The target is a bacterial DUF4280 domain-containing protein.

Target sequence: MKPLLIQGTMLKCSFGSAPAPLMVLPDKKVNSMLPVAVSADHVPFLNILPFGMCSNPANPMVMAATAAAMGALTPVPCIPCTAEAWSGACGKVKVKGKPALNLDARLNCLYGGSIQAAAPMQPTVLL

Starting nanobody, numbered sequentially along the chain: QVQLVESGGGLVQAGGSLRLSCTASGRTLDNYDWAWFRQAPGKEREFLATVMWVNDFTYYMDSVKGRFTISRDKGKNTVYLQMDSLKPEDTAVYYCTAFRTGYNFEYYWGQGTQVTVSS

A model of the two together, with the target as the first chain:
Amino acid sequence: MKPLLIQGTMLKCSFGSAPAPLMVLPDKKVNSMLPVAVSADHVPFLNILPFGMCSNPANPMVMAATAAAMGALTPVPCIPCTAEAWSGACGKVKVKGKPALNLDARLNCLYGGSIQAAAPMQPTVLL
Amino acid sequence: QVQLVESGGGLVQAGGSLRLSCTASGRTLDNYDWAWFRQAPGKEREFLATVMWVNDFTYYMDSVKGRFTISRDKGKNTVYLQMDSLKPEDTAVYYCTAFRTGYNFEYYWGQGTQVTVSS
């Protein structure tokens, strides 16, 4: 079984210029450990934060910025358009009735990026 | 401590307009991104629009594009959401956020302001 993803796990996008932390919003309940991410934790700007700049030439916003720069590839701020839930590696482990995420989990951005846990991962502090 | 306070919500007739404001206190948030969300009763919180500090880049979800306008007053530590052509399905609590990613990660939420659109 591969390690589970938790609050603050660094993610990367295949066209992003920088990693960003996965946000797993806790309820107000007391929790003796960092929240575990589930397949529903894909909401743009709530769970999935911008990965710096997007350089995908097929992203319509990059195409427009590139055209305005006379053909010079011009990245734009990342918009993590993650309309669908995580897939690929949730296994049979469930948290609150939803599949937990592990290192095999994948998330697609409608602007062509593929999102996953950054590898090698920074050590995770468990509280 | 940074606090975000939304204002400008209320009751409005369908087809009407409201302008929401969100002001940060505690310190100036110069190089931050701002966003608006909403949450209707019994629904999940949904992202609506963002204005990013890089070139004041704006982005809108299709559900509000053309009707809502996000803007920022750099001098007043304030972001706005101008809401036009309001529909009953726009009824929700509206939240602003301000955030910065990277090694100095910060993410702040406001308390929300109610918007009710009557038919």
């Amino acid at each position: 079984m591969k390690p589970l993803l938790i609050q603050g796990t660094m993610l990367k996008c295949s066209f992003g210029s920088a990693p960003a932390p996965l946000m797993v919003l806790p309820d107000k309940k007391v929790n003796s450990m960092l929240p575990v991410a589930v397949s529903a934790d894909h909401v743009p700007f709530l769970n999935i934060l911008p990965f710096g700049m997007c350089s995908n030439p097929a992203n319509p916003m990059v195409m427009a910025a590139t055209a305005a720069a006379m053909g010079a590839l011009t990245p734009v701020p990342c918009i993590p358009c993650t309309a669908e839930a995580w897939s690929g590696a949730c296994g049979k482990v469930k948290v609150k009735g939803k599949p937990a995420l592990n290192l095999d989990a994948r998330l697609n951005c409608l602007y062509g990026g593929s999102i996953q846990a950054a590898a090698p991962m920074q050590p995770t502090v468990l509280l | 401590q940074v606090q975000l306070v939304e204002s400008g919500g209320g009751l409005v007739q369908a087809g009407g307009s409201l302008r929401l404001s969100c002001t940060a206190s505690g310190r100036t948030l110069d190089n931050y991104d701002w966003a608006w969300f909403r949450q209707a009763p019994g629904k999940e919180r949904e992202f609506l629009a963002t204005v990013m500090w890089v070139n004041d880049f704006t982005y809108y979800m299709d559900s509000v594009k053309g009707r809502f306008t996000i803007s920022r007053d750099k001098g007043k530590n304030t972001v706005y959401l101008q809401m036009d052509s309001l529909k009953p399905e726009d009824t929700a609590v509206y939240y602003c956020t301000a955030f910065r990613t990277g090694y100095n990660f910060e993410y702040y939420w406001g308390q929300g302001t109610q918007v009710t659109v009557s038919s």

Every structure and binding outcome here comes from computation rather than experiment.

## Variant 1

The sequence containing Val54→Phe + Arg100→Asn is predicted to bind more tightly than the starting design. In CDR2, Val54 touches only target Pro77, while the larger phenylalanine also reaches Met53. Position 100 in CDR3 makes no stable contact either way. The added hydrophobic contact is a plausible cause, though neither substitution is tested alone. This variant becomes the parent.

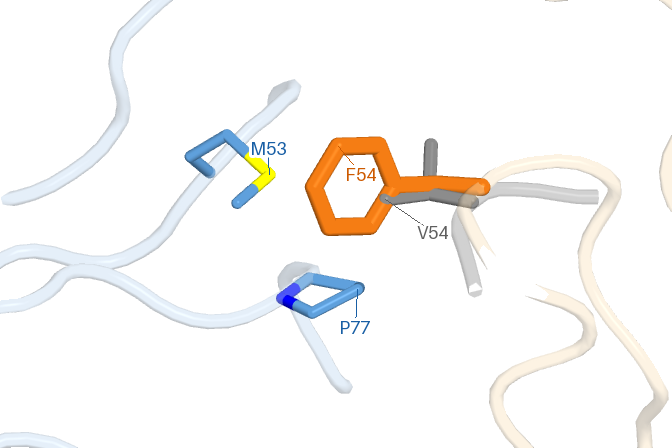
Val54→Phe beside target Met53 and Pro77, with the old side chain gray, the new one orange and target residues blue. The close-ups each come from a single predicted structure, whose polar contacts are dashed; the text follows the consensus of the predictions, so the two can differ.

## Variant 2

With Phe57→Ala, predicted binding appears greatly diminished. The parent's CDR2 ring lies against target Pro77 and Ile79, and without it no reliable complex emerges. A methyl group is probably too small to cover this hydrophobic patch.

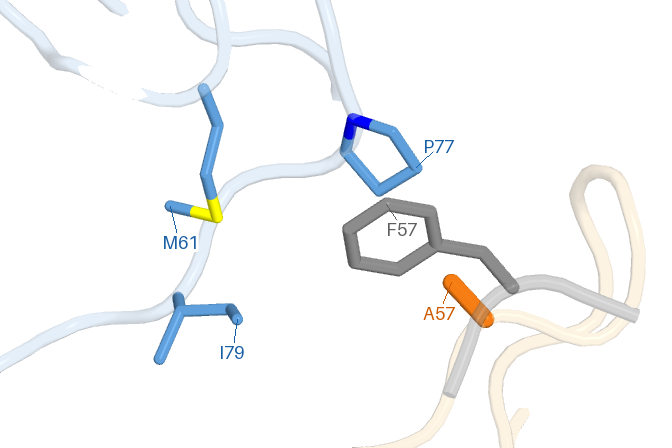
Phe57→Ala with target Met61, Pro77 and Ile79.

## Variant 3

If Tyr59→Pro + Tyr107→Asn were made, binding would be expected to suffer badly. Tyr59 in CDR2 contacts target Met61, Ile79 and Tyr111, hydrogen-bonding to the last. Tyr107 in CDR3 contacts target Met23 and Leu49 and hydrogen-bonds to the Phe45 backbone. Both rings go at once, and the variant's placement is too uncertain to show which matters more.

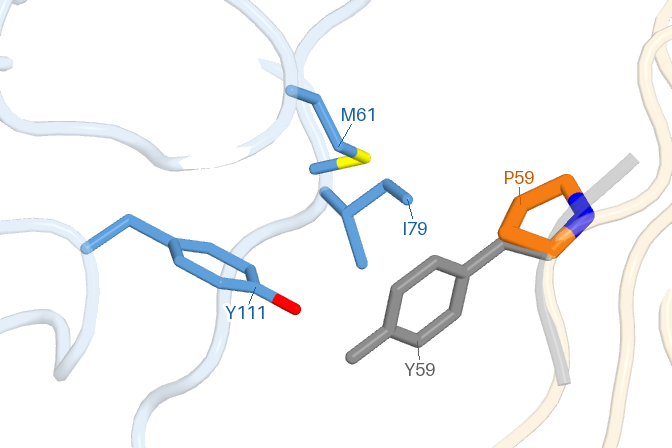
Tyr59→Pro with target Met61, Ile79 and Tyr111.

## Variant 4

The modelled interaction of the Tyr59→Val + Thr101→Val variant loses much of the parent's strength, and no dependable binding mode is found. Thr101 in CDR3 rests on target Leu49, and valine is about the same size. Position 59 is the likelier problem, since valine has neither tyrosine's reach nor its hydroxyl.

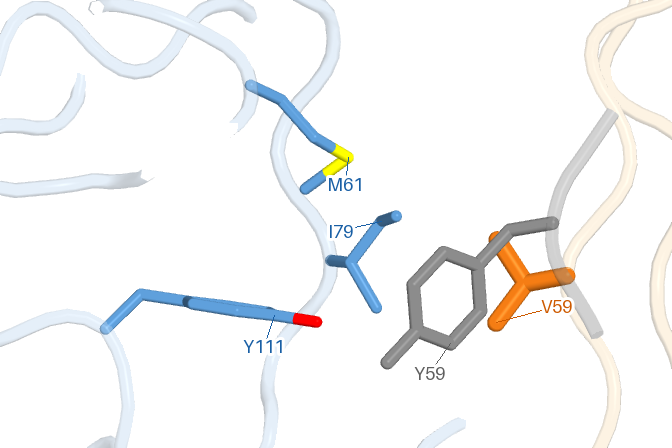
Tyr59→Val with target Met61, Ile79 and Tyr111.

## Variant 5

Next is Tyr107→Arg, predicted to bind more strongly than the parent. Arginine gives up the contact with target Leu49 but keeps Met23, and hydrogen-bonds to the backbone of Leu46 as well as Phe45. A long side chain ending in several hydrogen-bond donors seems well suited to this loop. The substitution is carried forward.

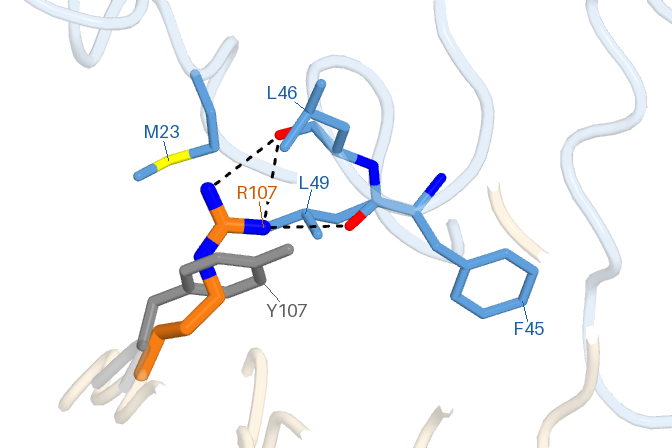
Tyr107→Arg with target Met23, Phe45, Leu46 and Leu49.

## Variant 6

The sequence containing Tyr59→Phe + Arg107→Ile is predicted to bind far more loosely. Phe59 preserves the contacts with target Met61, Ile79 and Tyr111 but cannot make the hydrogen bond. Ile107 only grazes target Met23 and loses both backbone bonds. Hydrophobic contact apparently cannot make up for these combined polar losses.

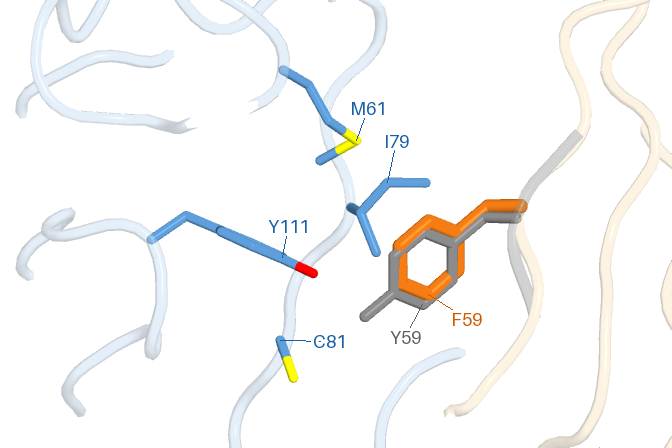
Tyr59→Phe with target Met61, Ile79, Cys81 and Tyr111.

## Variant 7

In the presence of Phe57→Asn + Phe99→Tyr, modelled binding appears sharply reduced. Phe57 covers target Met61, Pro77 and Ile79, whereas asparagine just brushes Pro77. In CDR3, the ring at 99 shifts from target Phe45 and Pro50 to Leu49 and Pro50.

The disturbance spreads: binder Met52 leaves target Pro50, and binder Tyr59 picks up Phe45 but loses Met61 and its bond to Tyr111.

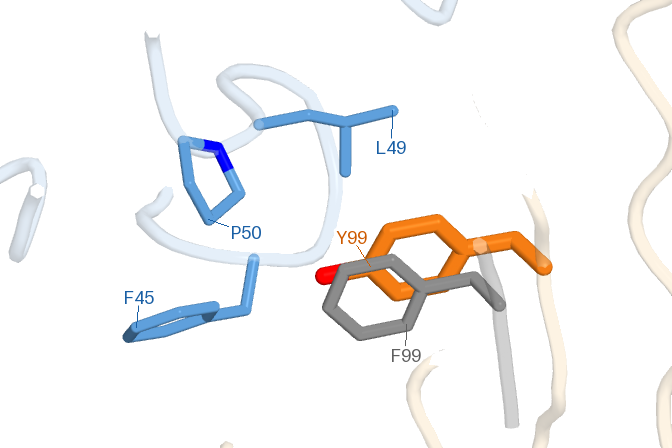
Phe99→Tyr with target Phe45, Leu49 and Pro50.

## Variant 8

Making Phe57→Leu + Tyr59→Leu would probably compromise binding severely, and the prediction yields no trustworthy arrangement. The parent's two rings together cover target Met61, Pro77, Ile79 and Tyr111. Leucines keep the hydrophobic character, so the missing ring surface or Tyr59's hydroxyl may be what counts.

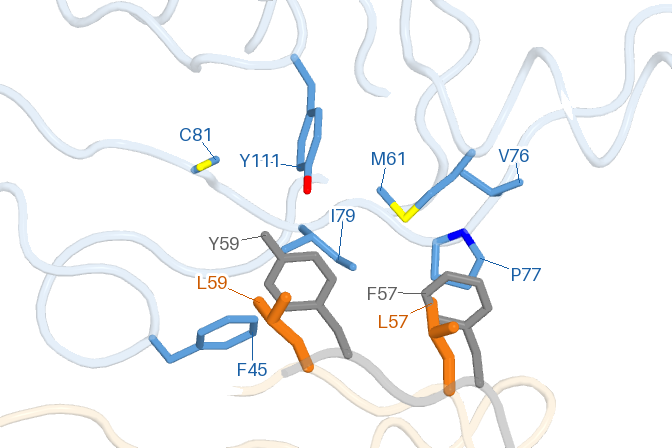
Phe57→Leu + Tyr59→Leu with target residues including Met61, Pro77, Ile79 and Tyr111.

## Variant 9

The predicted interaction of the Phe54→Ile + Tyr59→Ile variant falls far below the parent's, with no credible placement on the target. The substitutions remove the ring on target Met53 and Pro77 and the tyrosine bonded to Tyr111. The starting design manages with valine at 54, so suspicion falls mainly on 59.

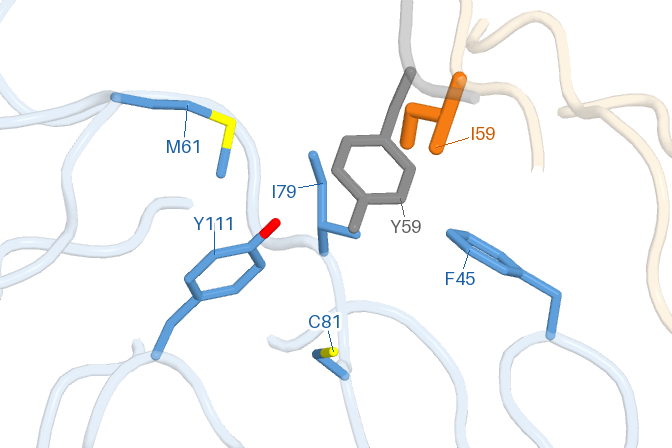
Tyr59→Ile with target residues including Met61, Ile79 and Tyr111.

## Variant 10

Phe57→Ser + Arg107→Gln gives a binder expected to bind much more weakly, with no well-defined complex. Serine is small and polar for the patch of target Met61, Pro77 and Ile79. Glutamine is shorter than arginine and uncharged, so it may miss the Phe45 and Leu46 backbone. Variant 2 suggests that losing Phe57 could be enough by itself.

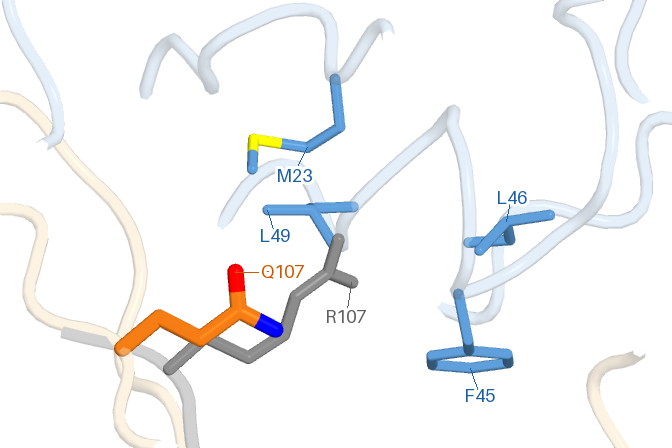
Arg107→Gln with target Met23, Phe45, Leu46 and Leu49.

## Variant 11

The sequence containing Trp53→Asp + Thr101→Phe is predicted to bind more tightly. Thr101 makes only glancing contact with target Leu49 and Pro50 in this parent, while phenylalanine settles against both and extends to Ala20 and Pro21. Binder position 53 in CDR2 has no lasting contact before or after. Filling that nonpolar surface is the likely benefit, although an indirect effect of Asp53 cannot be excluded. Both substitutions join the parent.

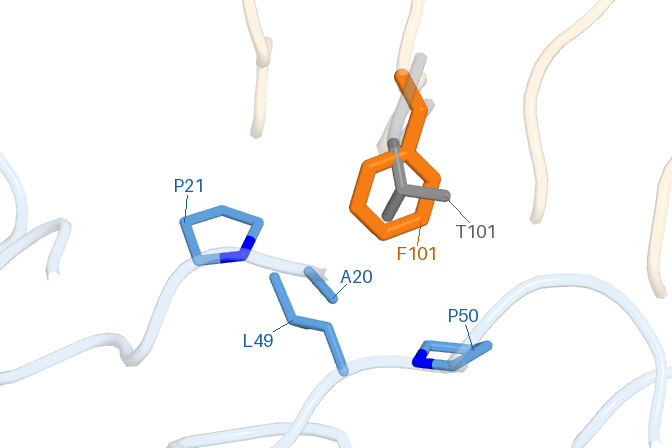
Thr101→Phe with target Ala20, Pro21, Leu49 and Pro50.

## Variant 12

With Arg107→His, computed binding appears much weaker. In the current parent, arginine forms a salt bridge with target Asp27 in addition to its Met23 contact and its bonds to the Phe45 and Leu46 backbone. Histidine, shorter and mostly neutral, only skims Met23, Phe45 and Leu46, and binder Phe101 also slips off target Pro21. This single substitution suggests that reach and charge matter here.

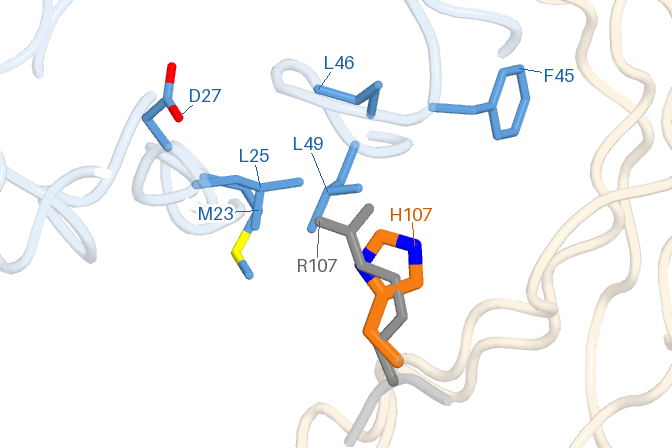
Arg107→His with target residues including Met23, Asp27, Phe45 and Leu46.

## Variant 13

If Thr50→Leu + Phe105→Tyr were made, binding would be expected to drop steeply. Position 50 in CDR2 touches target Phe45 either way. In CDR3, Phe105 contacts target Pro21, Met23 and Leu49, but tyrosine keeps only Pro21 and picks up Leu126.

Binder Met52 also loses target Phe45 and Pro50, and binder Phe54 loses Met53. The bulkier leucine may crowd CDR2, or the new hydroxyl may fit poorly in a nonpolar site.

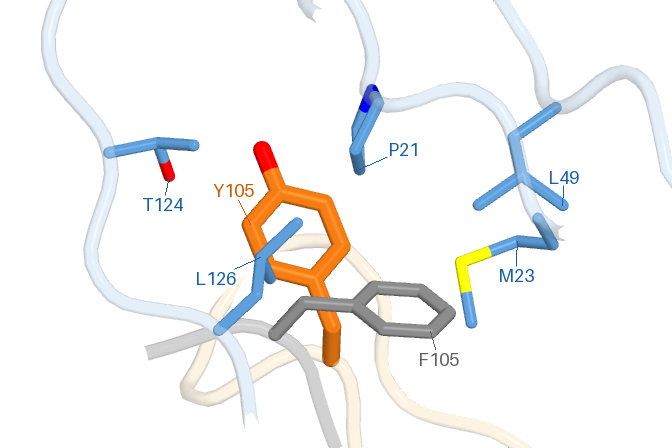
Phe105→Tyr with target residues including Pro21, Met23, Leu49 and Leu126.

## Variant 14

The modelled interaction of the Phe54→Val + Phe105→His variant is far weaker than the parent's. Valine keeps target Pro77 but gives up Met53, and the smaller, more polar histidine keeps Pro21 but loses Met23 and Leu49. Binder Met52, Phe99 and Phe101 lose target Phe45, Pro50 and Pro21, respectively, suggesting that the hydrophobic contacts support one another.

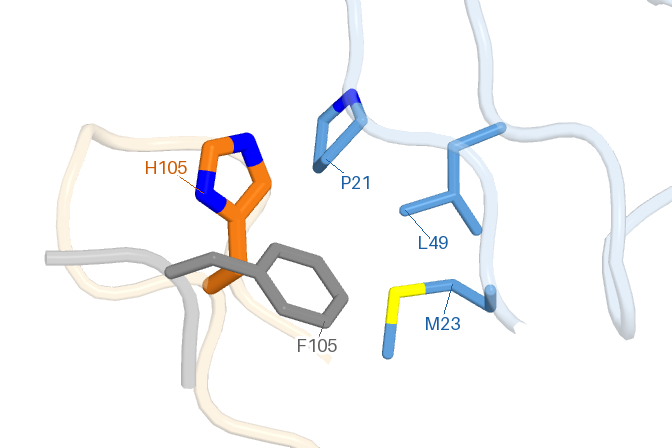
Phe105→His with target Pro21, Met23 and Leu49.

## Variant 15

Phe57→Tyr + Phe99→Ser is predicted to bind more weakly than the parent. Tyr57 holds target Pro77 and Ile79 but drops Met61 and Val76. Ser99 makes no consistent contact where phenylalanine meets target Phe45 and Pro50. Binder Thr50, Met52 and Phe101 also lose Phe45, Pro50 and Pro21, respectively. The decline is milder than with the other substitutions at 57, perhaps because a ring remains.

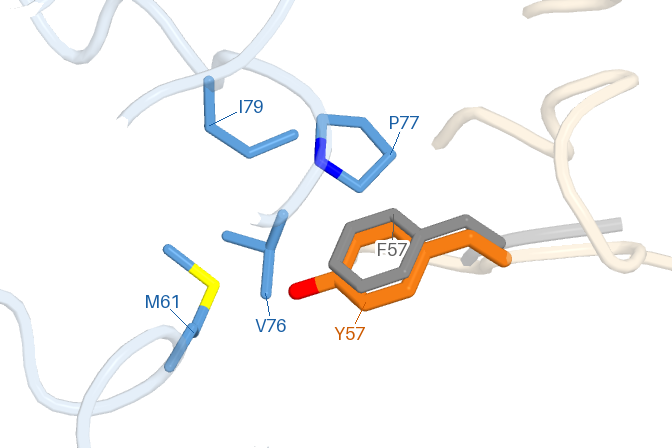
Phe57→Tyr with target Met61, Val76, Pro77 and Ile79.

## The resulting design

The best design is variant 11, carrying Trp53→Asp + Val54→Phe + Arg100→Asn + Thr101→Phe + Tyr107→Arg. Its interface is modelled with confidence, and its predicted binding is far better than the starting design's.

Final sequence: QVQLVESGGGLVQAGGSLRLSCTASGRTLDNYDWAWFRQAPGKEREFLATVMDFNDFTYYMDSVKGRFTISRDKGKNTVYLQMDSLKPEDTAVYYCTAFNFGYNFERYWGQGTQVTVSS

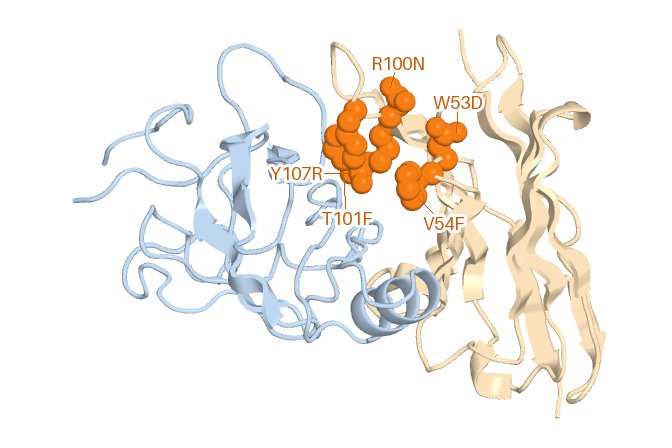
The final complex, with the target pale blue, the binder pale orange and the substituted side chains as orange spheres.

## What this target wants

The predictions favor broad aromatic coverage of the target's hydrophobic loops. In CDR2, that means Phe54 on target Met53 and Pro77, and Phe57 across Met61, Val76, Pro77 and Ile79. In CDR3, binder Phe99, Phe101 and Phe105 surround target Leu49 and Pro50 and reach Ala20, Pro21, Met23 and Phe45. Binder Thr50 and Met52, with framework Phe37, Phe47 and Trp109, complete the packing around target Phe45 and Leu46.

Two polar anchors are also favored: binder Tyr59 bonding to target Tyr111, and binder Arg107 reaching target Asp27 and the Phe45 and Leu46 backbone.

The predictions argue against shrinking the rings, adding polarity at 57, 99 or 105, or putting a shorter side chain at 107. The evidence is firmest for Phe57 and Arg107, which are tested singly. Every variant that replaces Tyr59 fares much worse, but each also carries a second substitution.